User: The target is a PilZ domain-containing protein from Gammaproteobacteria.

Target sequence: MLDYAEKRDFVRMEMDCPARFRISGQPQLATGIVRNLSSSGLLLEFDQELATGTELALEILPGKSITPPFAAILSVIRSSPMEHANFSIACAIERILGEKDTGPDFP

Starting nanobody, numbered sequentially like the target: QVQLVESGGGLVQAGGSLRLSCAASGSSFRLIIMGWYRQAPGKQRELVAAITVGGTINYGDFVKGRFTISRGNAKNTVYLQMNSLSVEDTAVYYCAALAILPDQTLKDYWGQGTQVTVSS

Co-folded model of the target and the binder:
């Protein structure tokens, strides 16, 4: 077997998870769908384009009761238009947040 | 850290079935996603099936209803039921997981793989 272990792919899992998020500096709470997740980033489906470099505070909702909470600070890498006037927004994960970092009003 | 251990691979005749299992062990981790990838000689690694802790499931296009991923009674175990196997399913099958660690990092883990060989 060639040295495949040296070229590890990130585990990137397709998903369909509702998320709540807030754009840095803006009071409005937004919602979207996380379409995949890896150790370095995620793909967010949303009905508006977001500029590269936009910072988000995001929580993936525990829609199936046993999904553990996932909360993170993200930065937008790019937005790409997709079908039905939505955008596929690639985000880098800047920081994973724990329970001590998130209150009941988070994001 | 997380260790993934696959089992259930082996030799089976075409049309047959196998059940793969994968157990995650270690201390102080929370699994978000577990799944199966496979790689045949000379081919790229491809998704077979993945399941989130919330129960969302994805299958690779080639599965076409023949395989079923499920979670065990313990949250840290997944199974892959493989039916109607053909020679094209011959590959090394790898368990994979995405987990949150105590330092709040998100990391992916891979097992060592289990060989599935389908003979005609």
């Amino acid at each position: 077997m060639l040295d495949y272990a040296e070229k590890r792919d990130f585990v990137r899992m397709e998903m369909d998870c509702p998320a709540r998020f807030r754009i840095s500096g803006q009071p409005q709470l937004a919602t979207g769908i996380v379409r995949n997740l890896s150790s370095s980033g995620l793909l967010l489906e949303f009905d508006q384009e977001l500029a590269t470099g936009t910072e988000l505070a995001l929580e993936i909702l525990p829609g199936k009761s046993i999904t553990p909470p996932f909360a993170a600070i993200l930065s937008v890498i790019r937005s790409s238009p997709m079908e039905h006037a939505n955008f596929s927004i690639a985000c880098a994960i800047e920081r994973i947040l724990g329970e001590k970092d998130t209150g009941p009003d988070f994001p | 850290q997380v260790q993934l251990v696959e089992s259930g691979g082996g030799l089976v005749q075409a049309g047959g079935s196998l059940r793969l299992s994968c157990a995650a062990s270690g201390s102080s981790f929370r699994l978000i996603i577990m799944g199966w990838y496979r790689q045949a000689p000379g081919k790229q690694r491809e998704l077979v099936a993945a399941i989130t802790v919330g129960g969302t499931i994805n299958y690779g296009d080639f599965v076409k209803g023949r395989f079923t991923i499920s979670r065990g009674n313990a949250k840290n175990t997944v199974y892959l039921q493989m039916n109607s196997l053909s020679v094209e399913d011959t590959a090394v099958y790898y368990c994979a997981a995405l987990a949150i660690l105590p330092d709040q990092t998100l990391k992916d883990y891979w097992g060592q793989g289990t060989q599935v060989t389908v003979s005609s």

Advisor: All structures and binding changes here are computed predictions, not laboratory measurements.

User: Does binding survive L106V, in the nanobody's CDR3, intact?

Advisor: No, it is predicted to weaken. Valine is shorter than leucine, but neither design is placed reliably on the target, so contacts cannot explain the loss. The starting design remains the template for further changes.

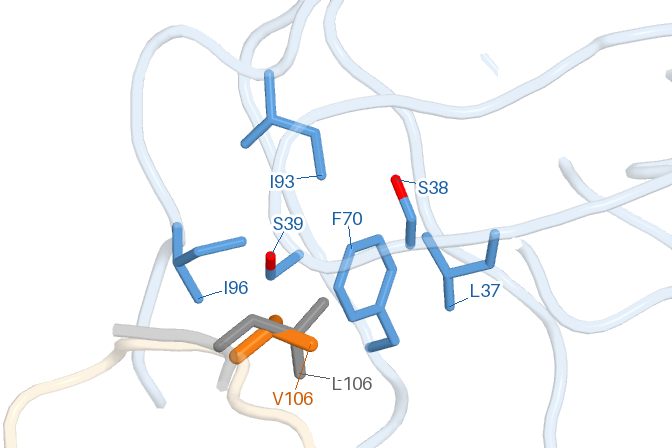
L106V beside target S39, F70 and I96, with the old side chain gray, the new one orange and target residues blue. The close-ups each come from a single predicted structure, whose polar contacts are dashed; the text follows the consensus of the predictions, so the two can differ.

User: Does Q104Y, also in CDR3, leave binding unchanged?

Advisor: Yes, predicted binding is about the same. With either the amide or the aromatic ring, the binding geometry is too uncertain to interpret. The template keeps Q104.

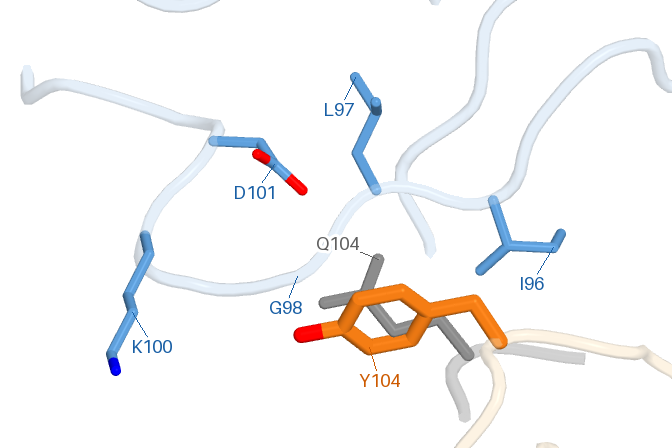
Q104Y with target I96, L97 and D101.

User: Is this binder improved by D108Y?

Advisor: It appears not; modelled binding worsens. This CDR3 change trades a small acid for a bulky ring, but neither version gives a dependable complex that could show why it hurts. D108 stays.

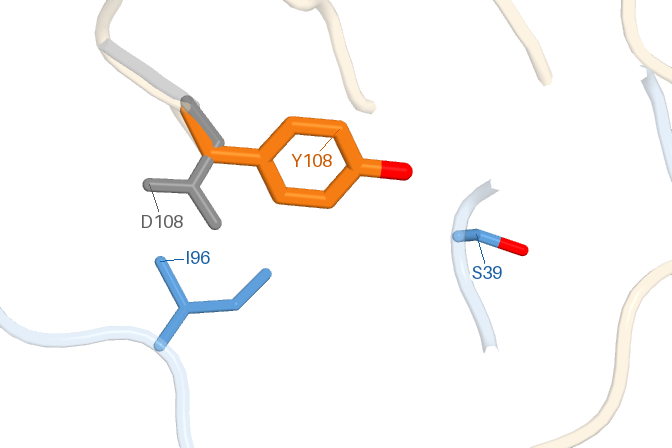
D108Y with target S39 and I96, the old binder laid onto the new pose.

User: What happens to binding in the R30M variant?

Advisor: It is predicted to stay put. Removing this positive charge from CDR1 leaves the nanobody's placement as unresolved as before, and the change is not kept.

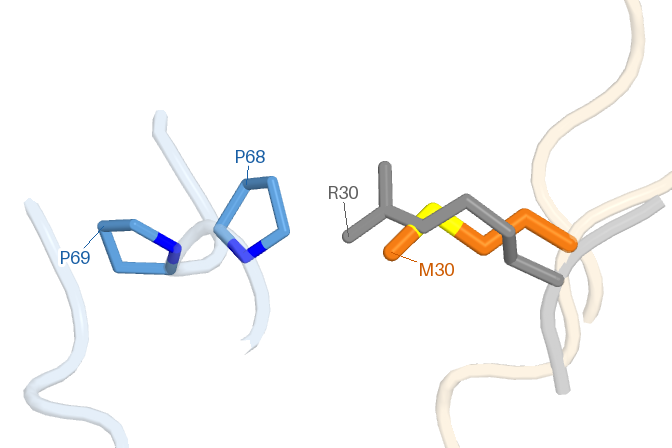
R30M with target P68 and P69.

User: State whether N58D is favourable or unfavourable for binding.

Advisor: Favourable, by prediction. The template has no well-defined binding mode, whereas this variant does. In CDR2, D58 rests against target M13 and hydrogen-bonds to the backbone of target E14. A carboxylate is a good acceptor for a backbone NH, which may anchor the loop well enough to outweigh the nearby negative charge of E14. This variant becomes the template.

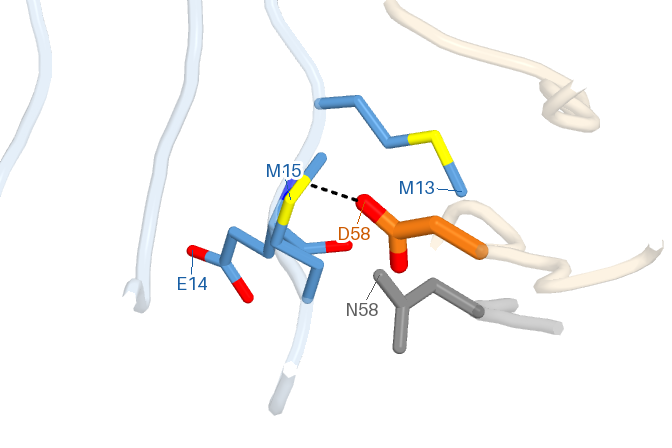
N58D with target M13, E14 and M15.

User: Would one anticipate the L98N variant to bind less well than the template?

Advisor: Yes, weaker binding is expected. L98, in CDR3, sits against target L37, S38 and S39, with target V11 alongside. With asparagine, the complex becomes uncertain. A polar amide is probably a poor substitute for leucine between those aliphatic side chains, and L98 is retained.

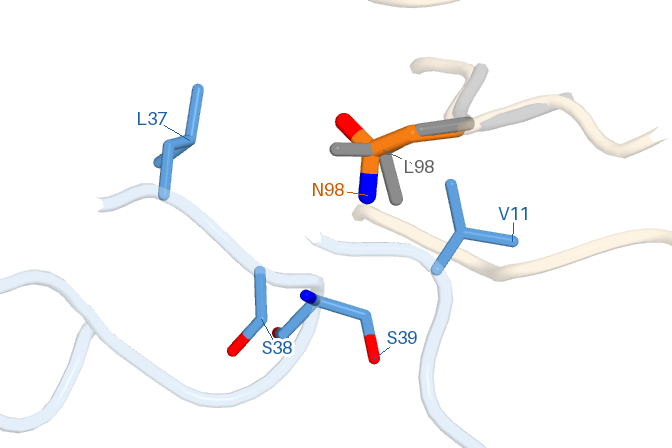
L98N with target V11, L37, S38 and S39.

User: Does binding survive L98Q intact?

Advisor: No, it is predicted to weaken sharply. Leucine's fit against target V11 and L37 through S39 again gives way to an unreliable placement. Glutamine reaches farther than asparagine, so extra length does not seem to compensate for polarity here. The template is unchanged.

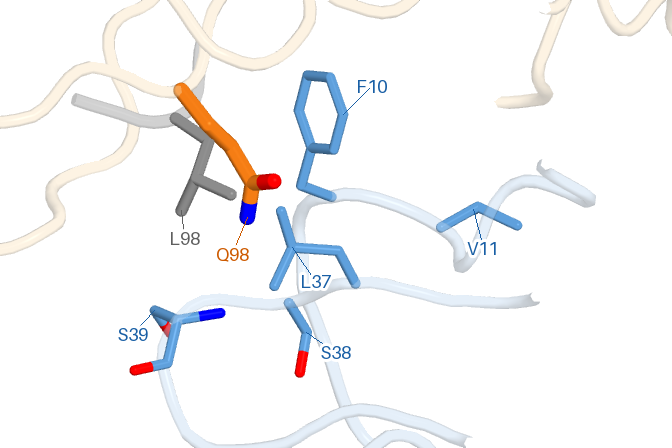
L98Q with target F10, V11, L37 and S39.

User: Does L106V leave binding unchanged now that the template carries D58?

Advisor: No, computed binding goes down a long way. Binder L106 touches target S39 and I96, while the valine variant has no clear position on the target. The shorter side chain may fail to span those residues. L106 stays.

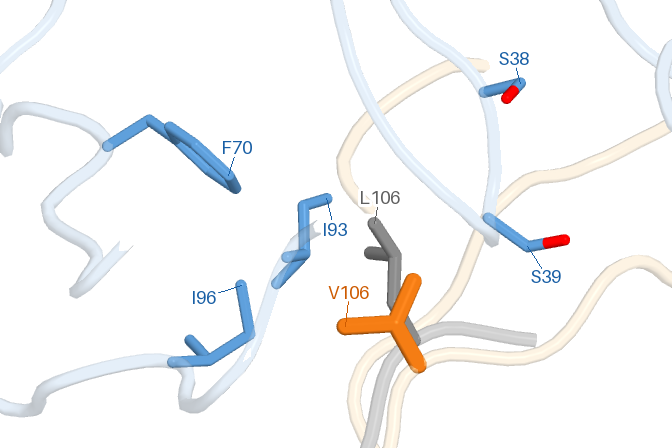
L106V with target S39, F70, I93 and I96.

User: Is this binder improved by I100Y?

Advisor: It appears not; predicted binding is much worse. I100, in CDR3, makes a hydrophobic contact with target I96, and tyrosine leaves the docking in doubt. Its long, hydroxyl-tipped ring may not fit where a compact aliphatic group does. The template keeps I100.

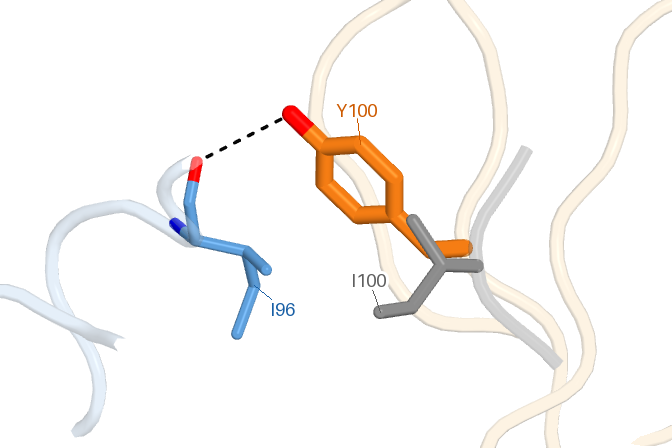
I100Y with target I96.

User: What happens to binding in the L106I variant?

Advisor: It likely stays put, according to the prediction. Isoleucine preserves leucine's contacts with target S39 and I96. It branches at the same carbon as valine, which suggests that valine's problem is size. New hydrogen bonds join binder Q104 to target D101 and binder D108 to target S39, but bring no clear gain, so L106 remains.

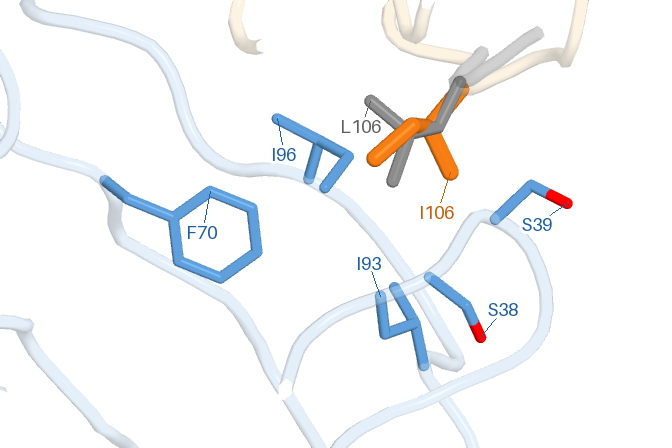
L106I with target S39, F70 and I96.

User: State whether I33Q is favourable or unfavourable for binding.

Advisor: Unfavourable, as modelled. I33, in CDR1, lies against target V11 and M13, whereas the glutamine variant cannot be placed with confidence. Those nonpolar side chains probably offer an amide nothing to replace its hydrogen bonds with water. I33 is kept.

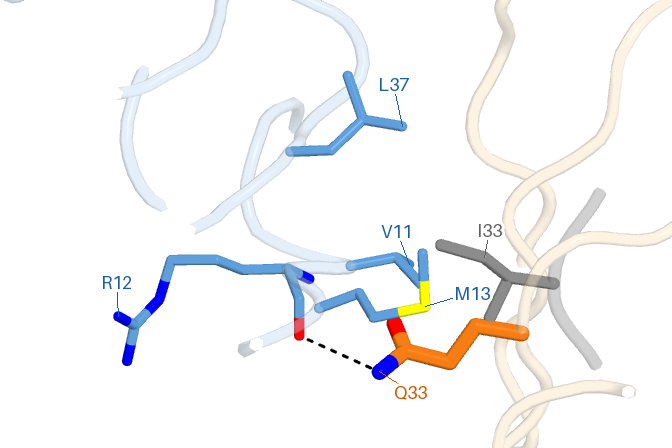
I33Q with target V11, R12, M13 and L37.

User: Would one anticipate the G54F variant to bind less well than the template?

Advisor: No; better binding is predicted. G54, in CDR2, only grazes target T67. Phenylalanine reaches a hydrophobic cluster formed by target M15, C17, I60, I66 and F70, and covering that surface plausibly drives the gain.

There are apparent costs: binder T56 loses contact with target M13, and binder D108 gives up a hydrogen bond to the backbone of target V11 while coming near the like-charged target D9. Even so, G54F joins N58D in the template.

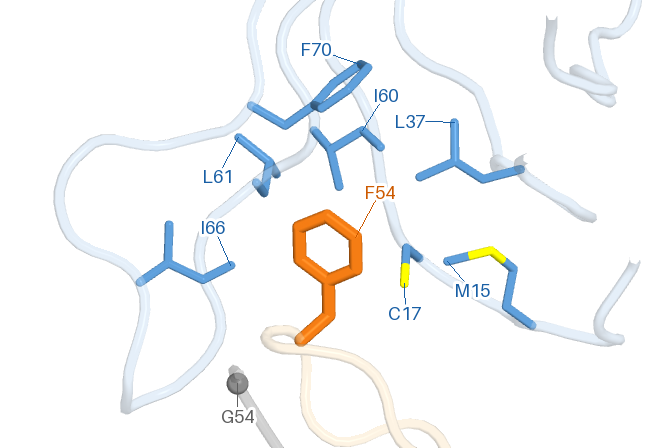
G54F with target M15, C17, I60, I66 and F70.

User: Does binding survive A97I intact?

Advisor: Yes, it is predicted to be essentially intact. At this CDR3 position, alanine just brushes target F10 and isoleucine just brushes target V11, so the added bulk seems to find little to do.

Elsewhere, binder R30 gains a hydrogen bond to the backbone of target P69, and binder T56 and D58 pick up contacts with target M13 and E14, respectively. Binder V53 and F54 lose target I66, and F54 also loses target M15. These shifts may cancel out. A97 stays.

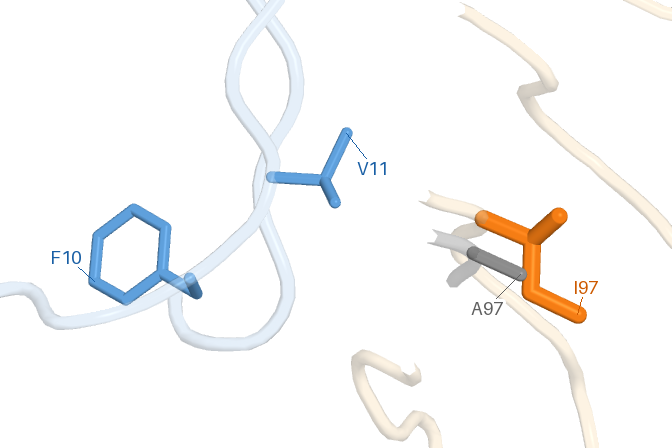
A97I with target F10 and V11.

User: Does L98Y leave binding unchanged?

Advisor: No, predicted binding falls steeply. Binder L98 nestles against target L37, S38 and S39, but tyrosine yields no trustworthy complex. Taken with the two amides, this suggests a site that needs both leucine's nonpolar character and its moderate size. The change is dropped.

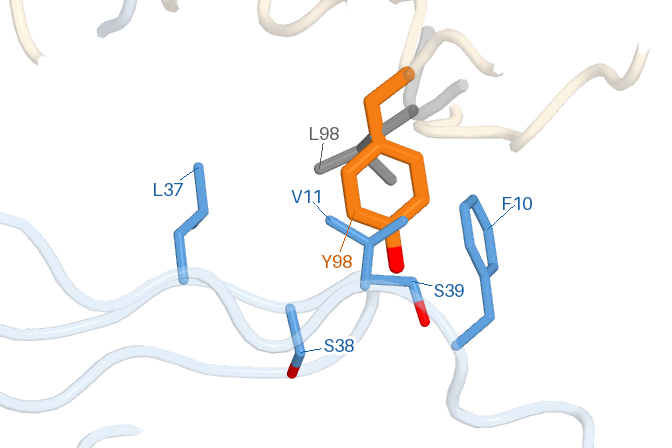
L98Y with target V11, L37, S38 and S39.

User: Is this binder improved by F54N?

Advisor: It appears not; computed binding worsens. The ring's contacts with target M15, C17, I60, I66 and F70 disappear, and asparagine, like glycine, merely skims target T67. Binder V53 also loses target I66, and binder R30 loses its hydrogen bond to the backbone of target P68.

In return, binder T56 regains target M13, while binder D108 leaves target D9 and hydrogen-bonds to target S39 and the V11 backbone. That apparently cannot make up for uncovering the hydrophobic cluster, and F54 is retained.

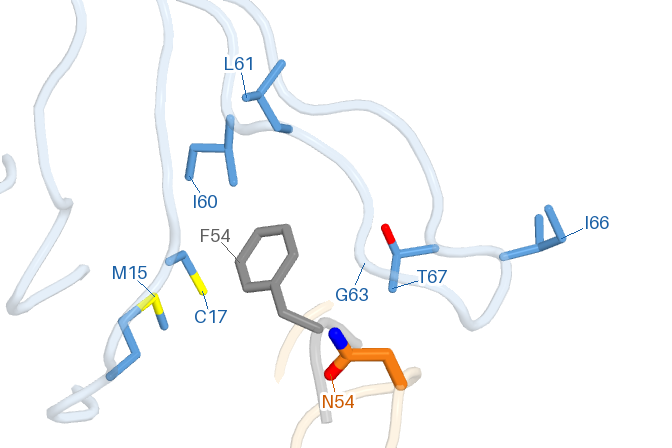
F54N with target M15, C17, I60, I66 and T67.

User: What happens to binding in the R30K variant?

Advisor: It is expected to stay about level. Binder R30 leans on target P68 and hydrogen-bonds to its backbone, while lysine makes no persistent contact, so those interactions seem dispensable. As with A97I, binder T56 gains target M13, binder V53 loses target I66, and binder F54 loses target M15 and I66. The template keeps R30.

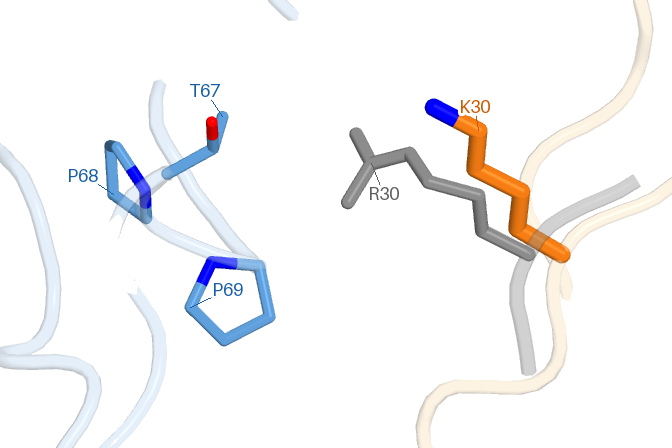
R30K with target T67, P68 and P69.

User: State whether T52S is favourable or unfavourable for binding.

Advisor: Favourable, and by a large predicted margin. This CDR2 change removes a methyl group and keeps the hydroxyl, and both residues touch target M13. Elsewhere, binder D108 gains a hydrogen bond to target S39 and is no longer close to target D9.

Those D108 shifts also occur with F54N, so the contacts do not fully explain the gain. One possibility is that the smaller serine lets CDR2 settle more comfortably against the target. T52S is carried forward.

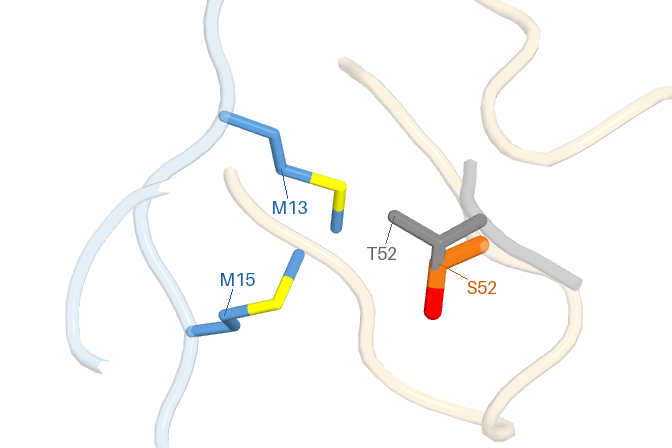
T52S with target M13 and M15.

User: Which design is best overall?

Advisor: T52S+G54F+N58D, which has a confidently modelled interface and is predicted to bind far better than the starting nanobody.

Its sequence: QVQLVESGGGLVQAGGSLRLSCAASGSSFRLIIMGWYRQAPGKQRELVAAISVFGTIDYGDFVKGRFTISRGNAKNTVYLQMNSLSVEDTAVYYCAALAILPDQTLKDYWGQGTQVTVSS

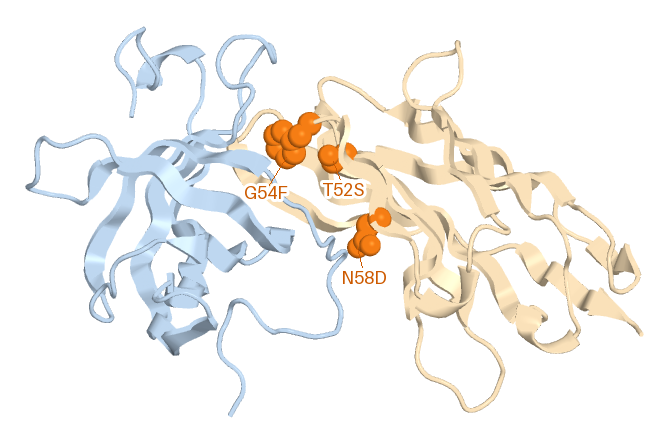
The final complex, with the target pale blue, the binder pale orange and the side chains of T52S+G54F+N58D as orange spheres.

User: What does this target want from a binder?

Advisor: The predictions favour well-fitted hydrophobic contacts supported by hydrogen bonds to the target's backbone. In CDR2, that means a large nonpolar side chain such as phenylalanine at 54 for the cluster around target C17, I60 and F70, a small serine at 52 beside target M13, and aspartate at 58 for the backbone of target E14. Framework Y37 adds a hydrogen bond to the backbone of target R12, though its importance is untested.

In the other loops they favour aliphatic side chains: isoleucine at 33 for target M13, leucine at 98 for target L37 through S39, isoleucine at 100 for target F70 and I96, and leucine or isoleucine at 106 for target S39 and I96. Binder positions 30, 97 and 104 tolerate the changes tried, and aspartate is preferred to tyrosine at 108, although the comparisons at 104 and 108 come from designs with uncertain placement.

The changes to avoid in the binder, by these predictions, are polar amides at 33, 54 or 98, tyrosine at 98 or 100, and shortening 106 to valine.